Editing a minibinder against bacterial flavodoxin

Our target is a bacterial flavodoxin: MKEIGIFYGSTMGETEEAAEMIADVIGKDKAEVYNVGSVTVDEVEKYDKLIFGSSTWGLGELQDDWDTFIEKLKTLDLSNKKVALFGLGDQAMYSDTFVDAMGIIYDVVKEKGAEVIGGVLADDYDFNHSEALINDAFVGLPLDNNSQGDLTEERIRNWVDDLLKAF

Our starting minibinder is: MFKLNLNEKEAELLKRIFKVFRKVIRELEKEGLLELFTEEDVDDMVFETFDYIKEKVGEDEYDKYTDEKIYERAVEVVEYYLKQKQ

Predicted structure:
């Protein structure tokens, strides 16, 4: 079994691509990627080191598969686990709900006792509001392929480098 | 172009359209057609549907434009985009 479990929810494939790139940067011998639409939370329990990723649907809602998966996640005790988060959004088009799904997932894993790591300063983003923002920092890594797609690979590489030190 | 500037009635309508599009996306996936579309395509189809309804009825009448009618229009928009991809 690999050291890190990456669990993503993706409707159109961009979140899946980000999850695969994260796994590539970590090393595919060290990270396993799961689609939350295809696995149960029993897979989450197997890992002490977790990465969760979701796009935001519509005006601040969870991705469809995450909507079901998160209810099962609420039944777990995550107090011995480290969790990092990433979210795909469009800060220009959906400026009032930027990466809100990441914030929703954060609230659940934090309530269940997880140590959340990998927060990102909001300095390079331009948005009005996000449920994922706490004290001028995102609870995880926001990615925006529409407004800032040229930054996605660099953001993932730098974020993973920092994460591996904190895991 | 950089952000949505919606009044309360427009936001409510758009939320209903997004809810309809969850169903449309599931149907496209079942038919093996979802892979023909990008996230940008889906956003474009949602906003084309939104703009159509705003031109069709006044904002005081959005609640009278039923979810069934939204779905019918959404399907027409999707069929148009499918023709462009095939």
């Amino acid at each position: 079994m690999k050291e890190i479990g990456i669990f993503y929810g993706s409707t159109m494939g961009e979140t899946e691509e980000a999850a695969e790139m994260i796994a590539d940067v970590i090393g595919k011998d060290k990270a396993e990627v799961y689609n939350v639409g295809s696995v149960t939370v029993d897979e989450v329990e197997k890992y002490d080191k977790l990465i969760f990723g979701s796009s935001t649907w519509g005006l601040g809602e969870l991705q469809d598969d995450w909507d079901t998966f998160i209810e099962k996640l609420k039944t777990l005790d995550l107090s011995n686990k480290k969790v990092a988060l990433f979210g795909l959004g469009d800060q220009a088009m959906y400026s009032d709900t930027f990466v809100d799904a990441m914030g929703i997932i954060y609230d659940v894993v934090k309530e269940k006792g997880a140590e959340v790591i990998g927060g990102v300063l909001a300095d390079d983003y331009d948005f009005n509001h996000s449920e994922a923002l706490i004290n001028d920092a995102f609870v995880g890594l926001p990615l925006d392929n529409n407004s800032q797609g040229d930054l996605t690979e660099e953001r993932i590489r730098n974020w993973v480098d920092d994460l591996l030190k904190a895991f | 172009m950089f952000k949505l500037n919606l009044n309360e009635k427009e936001a409510e309508l758009l939320k209903r359209i997004f809810k309809v599009f969850r169903k449309v996306i599931r149907e496209l996936e079942k038919e093996g057609l979802l892979e023909l579309f990008t996230e940008e395509d889906v956003d474009d189809m949602v906003f084309e549907t939104f703009d159509y309804i705003k031109e069709k009825v006044g904002e005081d009448e959005y609640d009278k434009y039923t979810d069934e009618k939204i779905y019918e229009r959404a399907v027409e928009v999707v069929e148009y985009y499918l023709k462009q991809k095939q």

The structures here are modeled rather than measured, so take every effect on binding as a prediction.

1. We begin with K to F at position 3 and L to A at position 34, both in binder loops. Our model estimates that these edits diminish binding. K3 rests against the target's S95, whereas F3 only grazes target A92. L34 sits against target M12, which the much shorter alanine scarcely reaches. Two contacts fade together, so either could account for the loss, and the starting design remains the current lead.

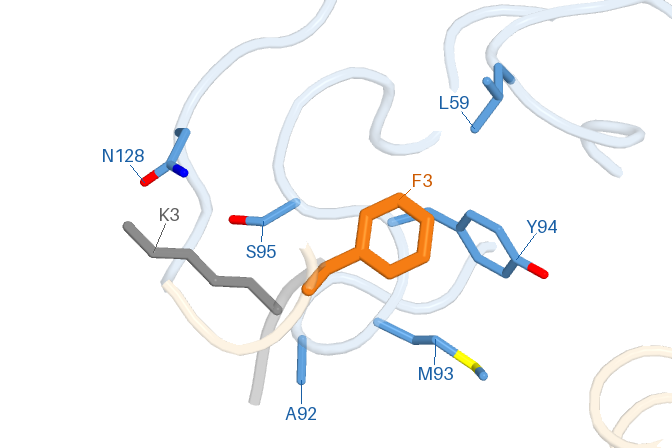
K to F at position 3 near target A92, M93, Y94 and S95, with the old side chain in gray, the new one in orange and target residues in blue. Throughout, dashed lines are the polar contacts of just the one model drawn; the text counts only contacts that most of the models share.

2. Next come K to R at position 15, in helix 1, and E to S at position 39, in helix 2. Modeling suggests that the binder gains affinity for the target. R15 lies against target L59, just as the lysine does. E39 puts a negative charge beside the target's negative E14; the neutral S39 hydrogen-bonds to E14 instead and keeps the contact with target M12. Trading repulsion for a hydrogen bond is the likeliest explanation, though neither edit is tested alone. Both enter the current lead.

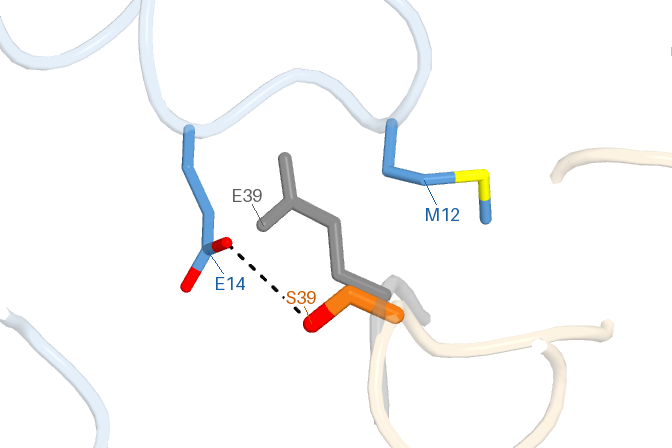
E to S at position 39, with target M12 and E14.

3. Now take F to A at position 18, F to Y at position 21 and R to I at position 26, all in helix 1. The predicted outcome is a greatly destabilized complex. The model cannot place this variant reliably, so we reason from the current lead. There, F18 nestles against target W57, G58 and Y94, F21 also meets W57, and R26 forms a salt bridge with target D64. Alanine removes a ring and isoleucine a charge, and either might be costly. We keep none of these edits.

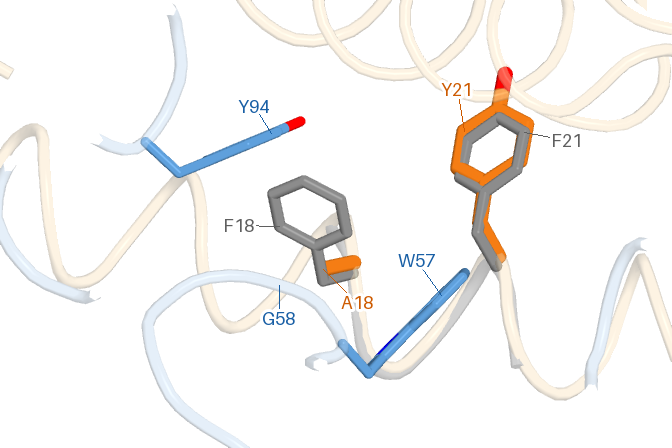
F to A at position 18 and F to Y at position 21, overlaid on the earlier design's pose, with target W57, G58 and Y94.

4. When introduced into the current lead, F to E at position 2 and V to T at position 42 are predicted to impair binding severely. No trustworthy complex emerges. Beforehand, F2 in the opening loop only brushes target A92 and M93, while V42 in helix 2 fits against target M12 and W57. Threonine has valine's shape but brings a hydroxyl to that greasy patch, which may be unfavorable, as may the new charge at position 2. Both edits are dropped.

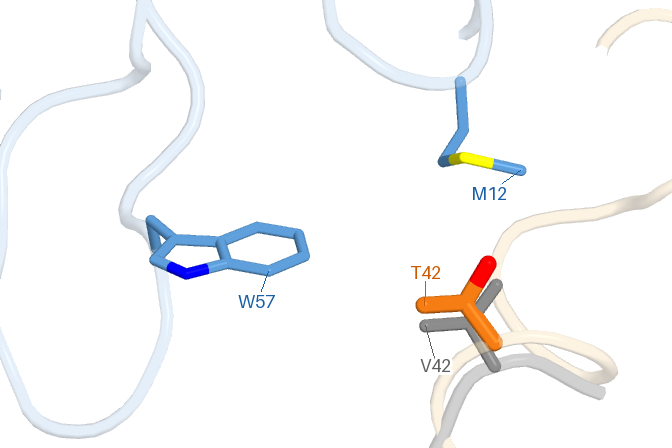
V to T at position 42, with target M12 and W57.

5. In silico, M to R at position 1 and K to A at position 30 should raise affinity for the target. At the start of the chain, M1 skims target A92 and M93, whereas R1 settles against A92. A positive side chain may also suit the neighborhood of the target's acidic D90. Position 30, in helix 1, makes no lasting target contact as either residue, though we cannot exclude an indirect effect. The pair joins the current lead.

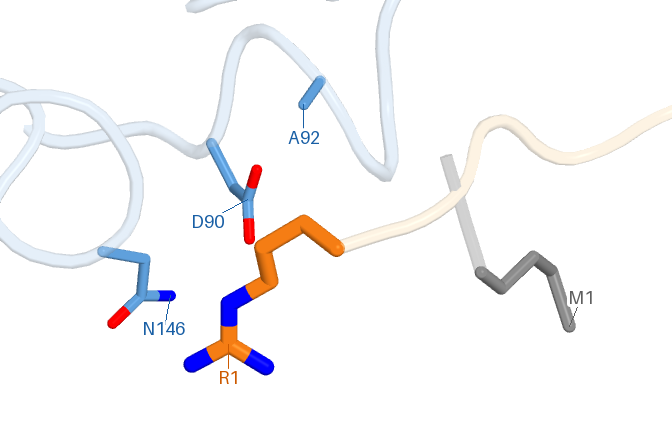
M to R at position 1, with the old binder overlaid on the new pose, beside target D90, A92 and N146.

6. The binder is altered by L to I at position 4, L to V at position 6 and E to V at position 40. Its predicted grip on the target tightens. In the opening loop, I4 keeps leucine's contact with target Y94, adds one with target M93, and forms a backbone-to-backbone hydrogen bond with M93. Its branched side chain may favor the extended backbone that such pairing needs.

Meanwhile, position 6 gives up a faint contact with target L59, V40 in helix 2 gains one with target N146, and binder F47 loses touch with target Y94. We cannot divide the credit, and all three edits pass into the current lead.

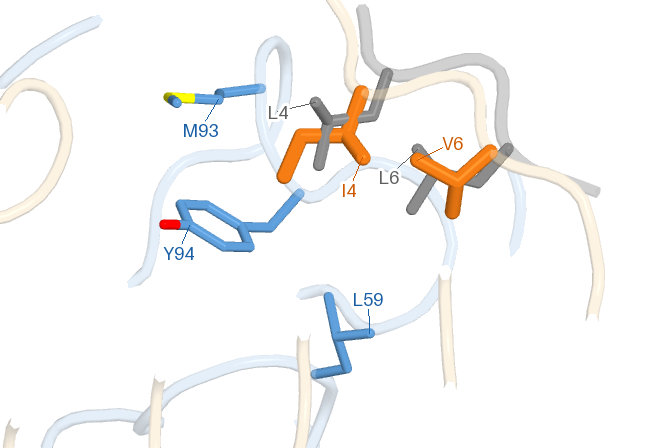
L to I at position 4 and L to V at position 6, with target L59, M93 and Y94.

7. We turn to R to L at position 15, F to Q at position 18 and V to A at position 40. Our model estimates that they sharply diminish binding. It finds no dependable placement for the variant. In the current lead, R15 touches target L59, V40 is marginal, and F18 spans target W57, G58, L59 and Y94. As in trial 3, position 18 loses its ring, and polar glutamine seems a poor substitute on this largely hydrophobic surface. The other edits may contribute, and all are discarded.

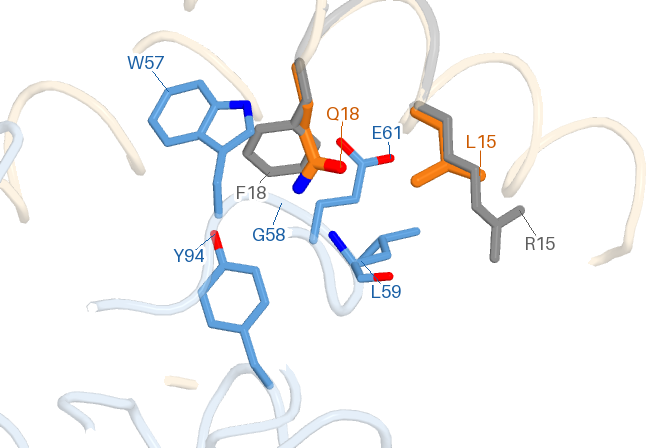
F to Q at position 18 and R to L at position 15, overlaid on the earlier design's pose, with target W57, G58, L59, E61 and Y94.

8. Modeling suggests that, with R to K at position 73 and V to T at position 78, the binder retains about the same affinity. Both positions lie in helix 3, and neither has a persistent contact with the target before or after. That distance from the interface probably explains the tolerance. The current lead stays as it is.

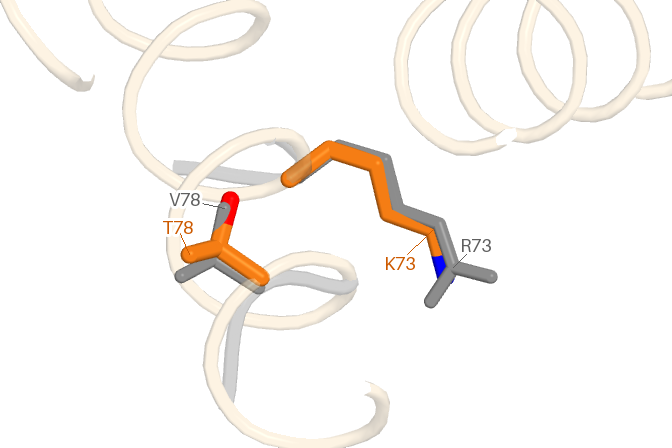
R to K at position 73 and V to T at position 78, with no target residue near enough to draw.

9. Consider R to F at position 22, in helix 1, and F to M at position 47, in helix 2. The computed outcome is a less stable complex. R22 lies along target W57, forms salt bridges with target E61 and D64, and hydrogen-bonds to the backbone of target L62. Phenylalanine keeps only the W57 contact, while position 47 touches target M93 either way.

Elsewhere, binder F21 slips off W57 and binder S39 off target M12. New salt bridges, from binder K3 to target D96 and binder R15 to E61, apparently do not compensate, nor does binder I25 meeting M12. I suspect the loss of arginine's polar network. Neither edit is kept.

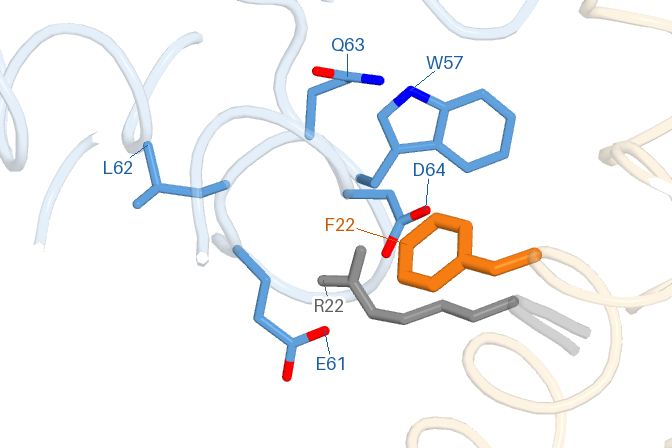
R to F at position 22, with target W57, E61, L62, Q63 and D64.

10. Introduced together, R to V at position 1 and F to Y at position 21 are expected to impair binding. In the current lead, R1 now forms a salt bridge with target D90; valine cannot, and rests against target A92 instead. Y21 preserves the ring contact with target W57, and binder R22 gains a salt bridge with target D67. The missing link to D90 is a plausible cause, although tyrosine's hydroxyl could also cost something. We set both edits aside.

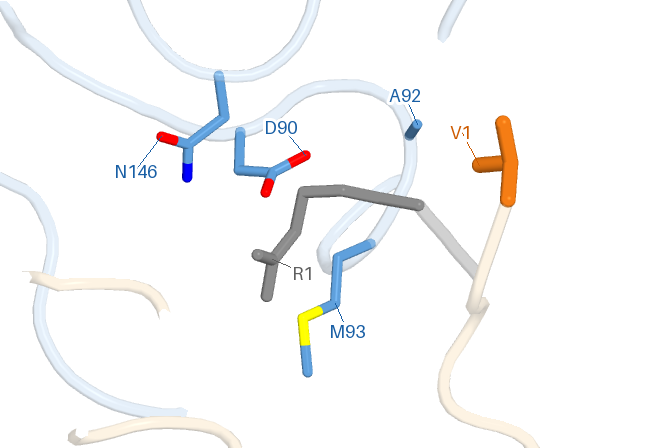
R to V at position 1, with target D90, A92, M93 and N146.

11. In silico, L to A at position 14 and D to L at position 43 should lower affinity greatly. The binder's position on the target becomes uncertain. In the current lead, L14 of helix 1 leans on target L59. D43 of helix 2 sits close to the like-charged target D90, but also touches target M93 and Y94 and hydrogen-bonds to Y94. Leucine would remove that bond along with the repulsion, and alanine would shrink the L59 contact. Either loss may matter, and neither edit goes forward.

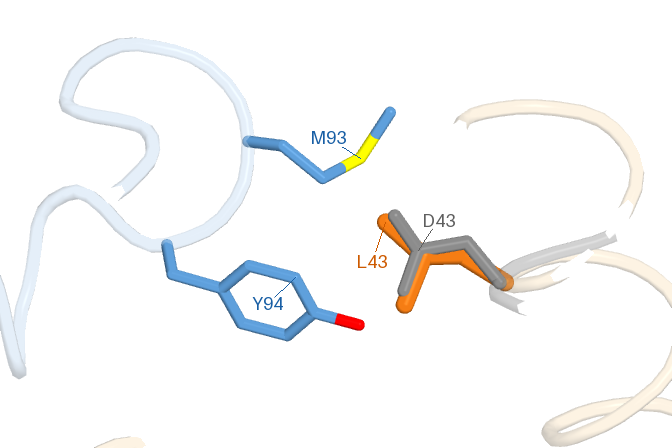
D to L at position 43, with target M93 and Y94.

12. Helix 1 is altered by A to K at position 11, F to H at position 18 and R to Q at position 26. The binder's modeled grip loosens. K11 reaches target L59 more fully than alanine does. H18 keeps the backbone hydrogen bond to target W57 and the contacts with W57, G58 and Y94, even adding a hydrogen bond to Y94, but it loses L59. Q26 reduces the salt bridge with target D64 to a hydrogen bond.

Binder L14 also leaves L59, and binder I4 loses its backbone bond to target M93. A smaller, more polar ring may thus preserve the binding geometry while filling the site less well. The current lead is unchanged.

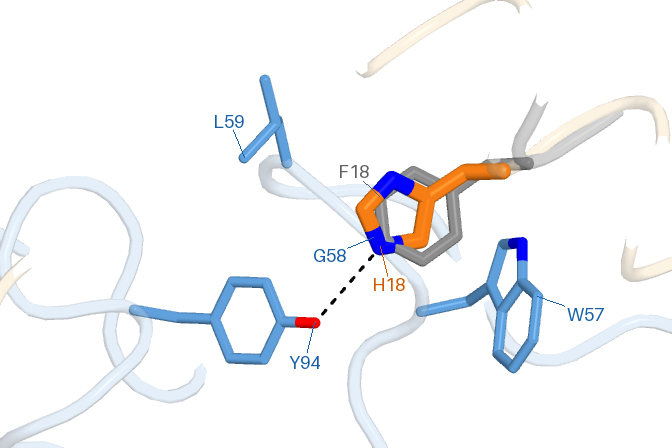
F to H at position 18, with target W57, G58, L59 and Y94.

13. For F to M at position 2 and I to T at position 25, our model estimates essentially no change in binding. The contact between position 2 and target M93 becomes faint. In helix 1, I25 fits against target T11 and W57, whereas T25 only skims them and target M12. Binder V42 also loses W57. New salt bridges, from binder K3 to target D96 and binder R26 to target D65, may offset the thinner packing. We stay with the current lead.

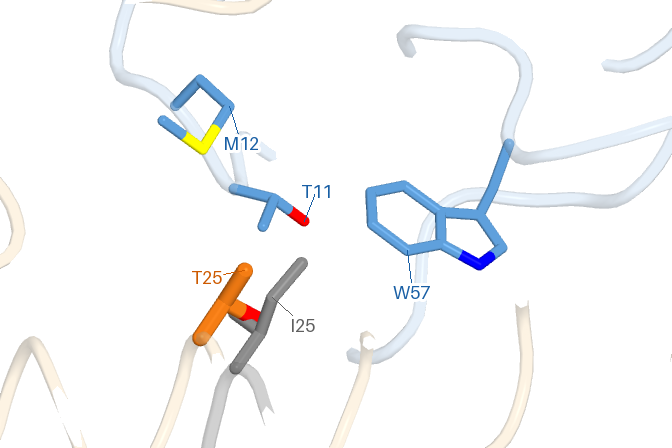
I to T at position 25, with target T11, M12 and W57.

14. Modeling suggests that, with R to K at position 1, R to A at position 22 and F to R at position 47, the binder loses much of its affinity. K1 is still positive, yet touches target A92 instead of pairing with target D90. A22 keeps a contact with target W57 but none of arginine's polar bonds, and R47 hardly reaches target M93.

Binder F21 and V42 also leave W57, and binder S39 moves from target M12 to a hydrogen bond with target N146. Binder I25 gains M12 and binder R26 pairs with target D65, apparently without making up the difference. As in trial 9, replacing R22 coincides with wider loosening around W57. These edits are not kept.

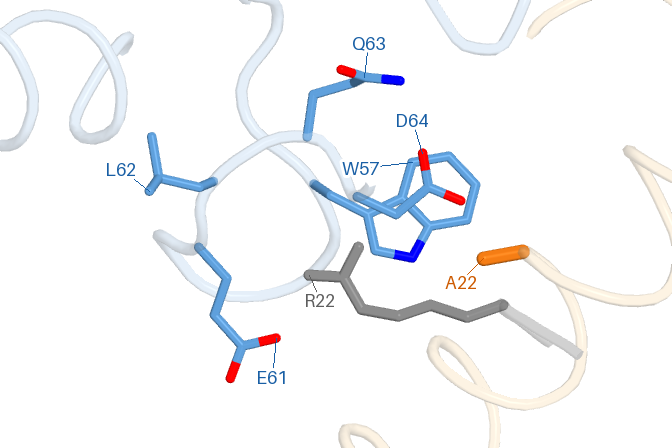
R to A at position 22, with target W57, E61, L62, Q63 and D64.

15. Now we make F to M at position 21 and F to W at position 37. The predicted outcome is strong destabilization of the complex. The model settles on no convincing arrangement. In the current lead, F21 sits against target W57, and F37, in a loop, just brushes target M12. Flexible methionine may be a poor stand-in for a flat ring, or bulky tryptophan may crowd the loop; the contacts cannot tell us which. We drop both.

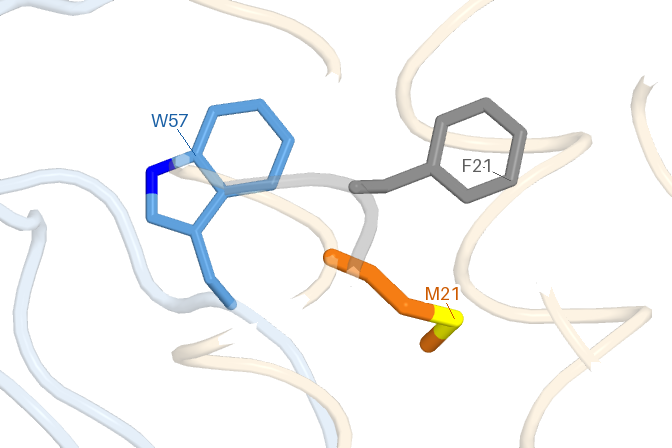
F to M at position 21, with target W57.

16. When introduced into the current lead, R to M at position 1, R to F at position 22 and T to F at position 38 are predicted to impair binding heavily. The variant has no reliable modeled placement. It lacks the arginines that pair with target D90, E61 and D64, and it adds bulk at a loop position that only grazes target M12. The lost charges would fit trials 9, 10 and 14, though F38 may add to the damage. The current lead stands.

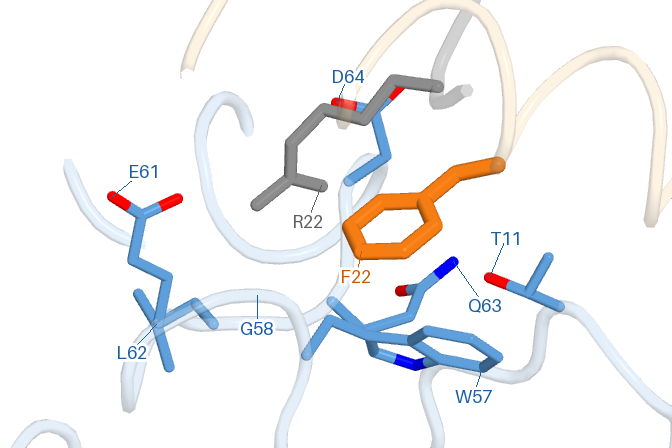
R to F at position 22, with target T11, W57, G58, E61, L62, Q63 and D64.

The best design overall is the one from trial 6, which also carries the edits of trials 2 and 5. It is predicted to bind far better than the starting design, and its interface is modeled with confidence. Its sequence is: RFKINVNEKEAELLRRIFKVFRKVIRELEAEGLLELFTSVDVDDMVFETFDYIKEKVGEDEYDKYTDEKIYERAVEVVEYYLKQKQ

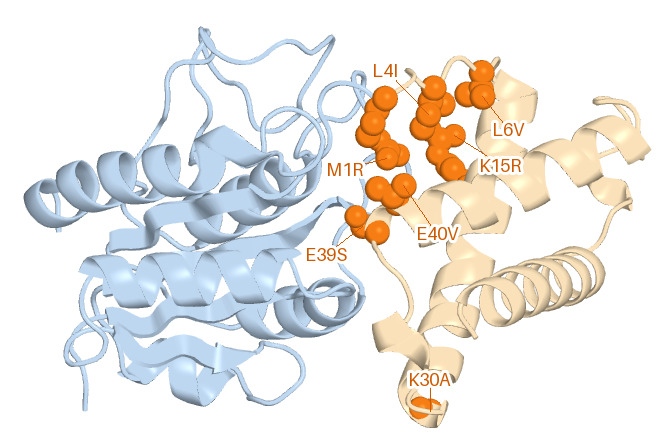
The final complex, with the target in pale blue, the binder in pale orange and the side chains that differ from the start as orange spheres.

So what does this flavodoxin want from a binder? Remembering that our edits always come in groups, the predictions favor a hydrophobic center around target W57, supplied by binder F18, F21, I25 and V42, with position 25 appearing the most forgiving. Around it, binder L14 and R15 cover target L59, L34 covers target M12, and I4 and F47 meet target M93, with I4 also pairing through its backbone.

At the acidic rim, the predictions favor arginines: binder R22 for target E61 and D64, R26 for D64, and R1 for D90. They also favor a small, neutral hydrogen-bonding residue at position 39 beside target E14, and keeping binder D43, which bonds to target Y94. They argue against removing the rings at positions 18 and 21, giving up those arginines, trimming the leucines at positions 14 and 34, or placing a negative charge at position 39.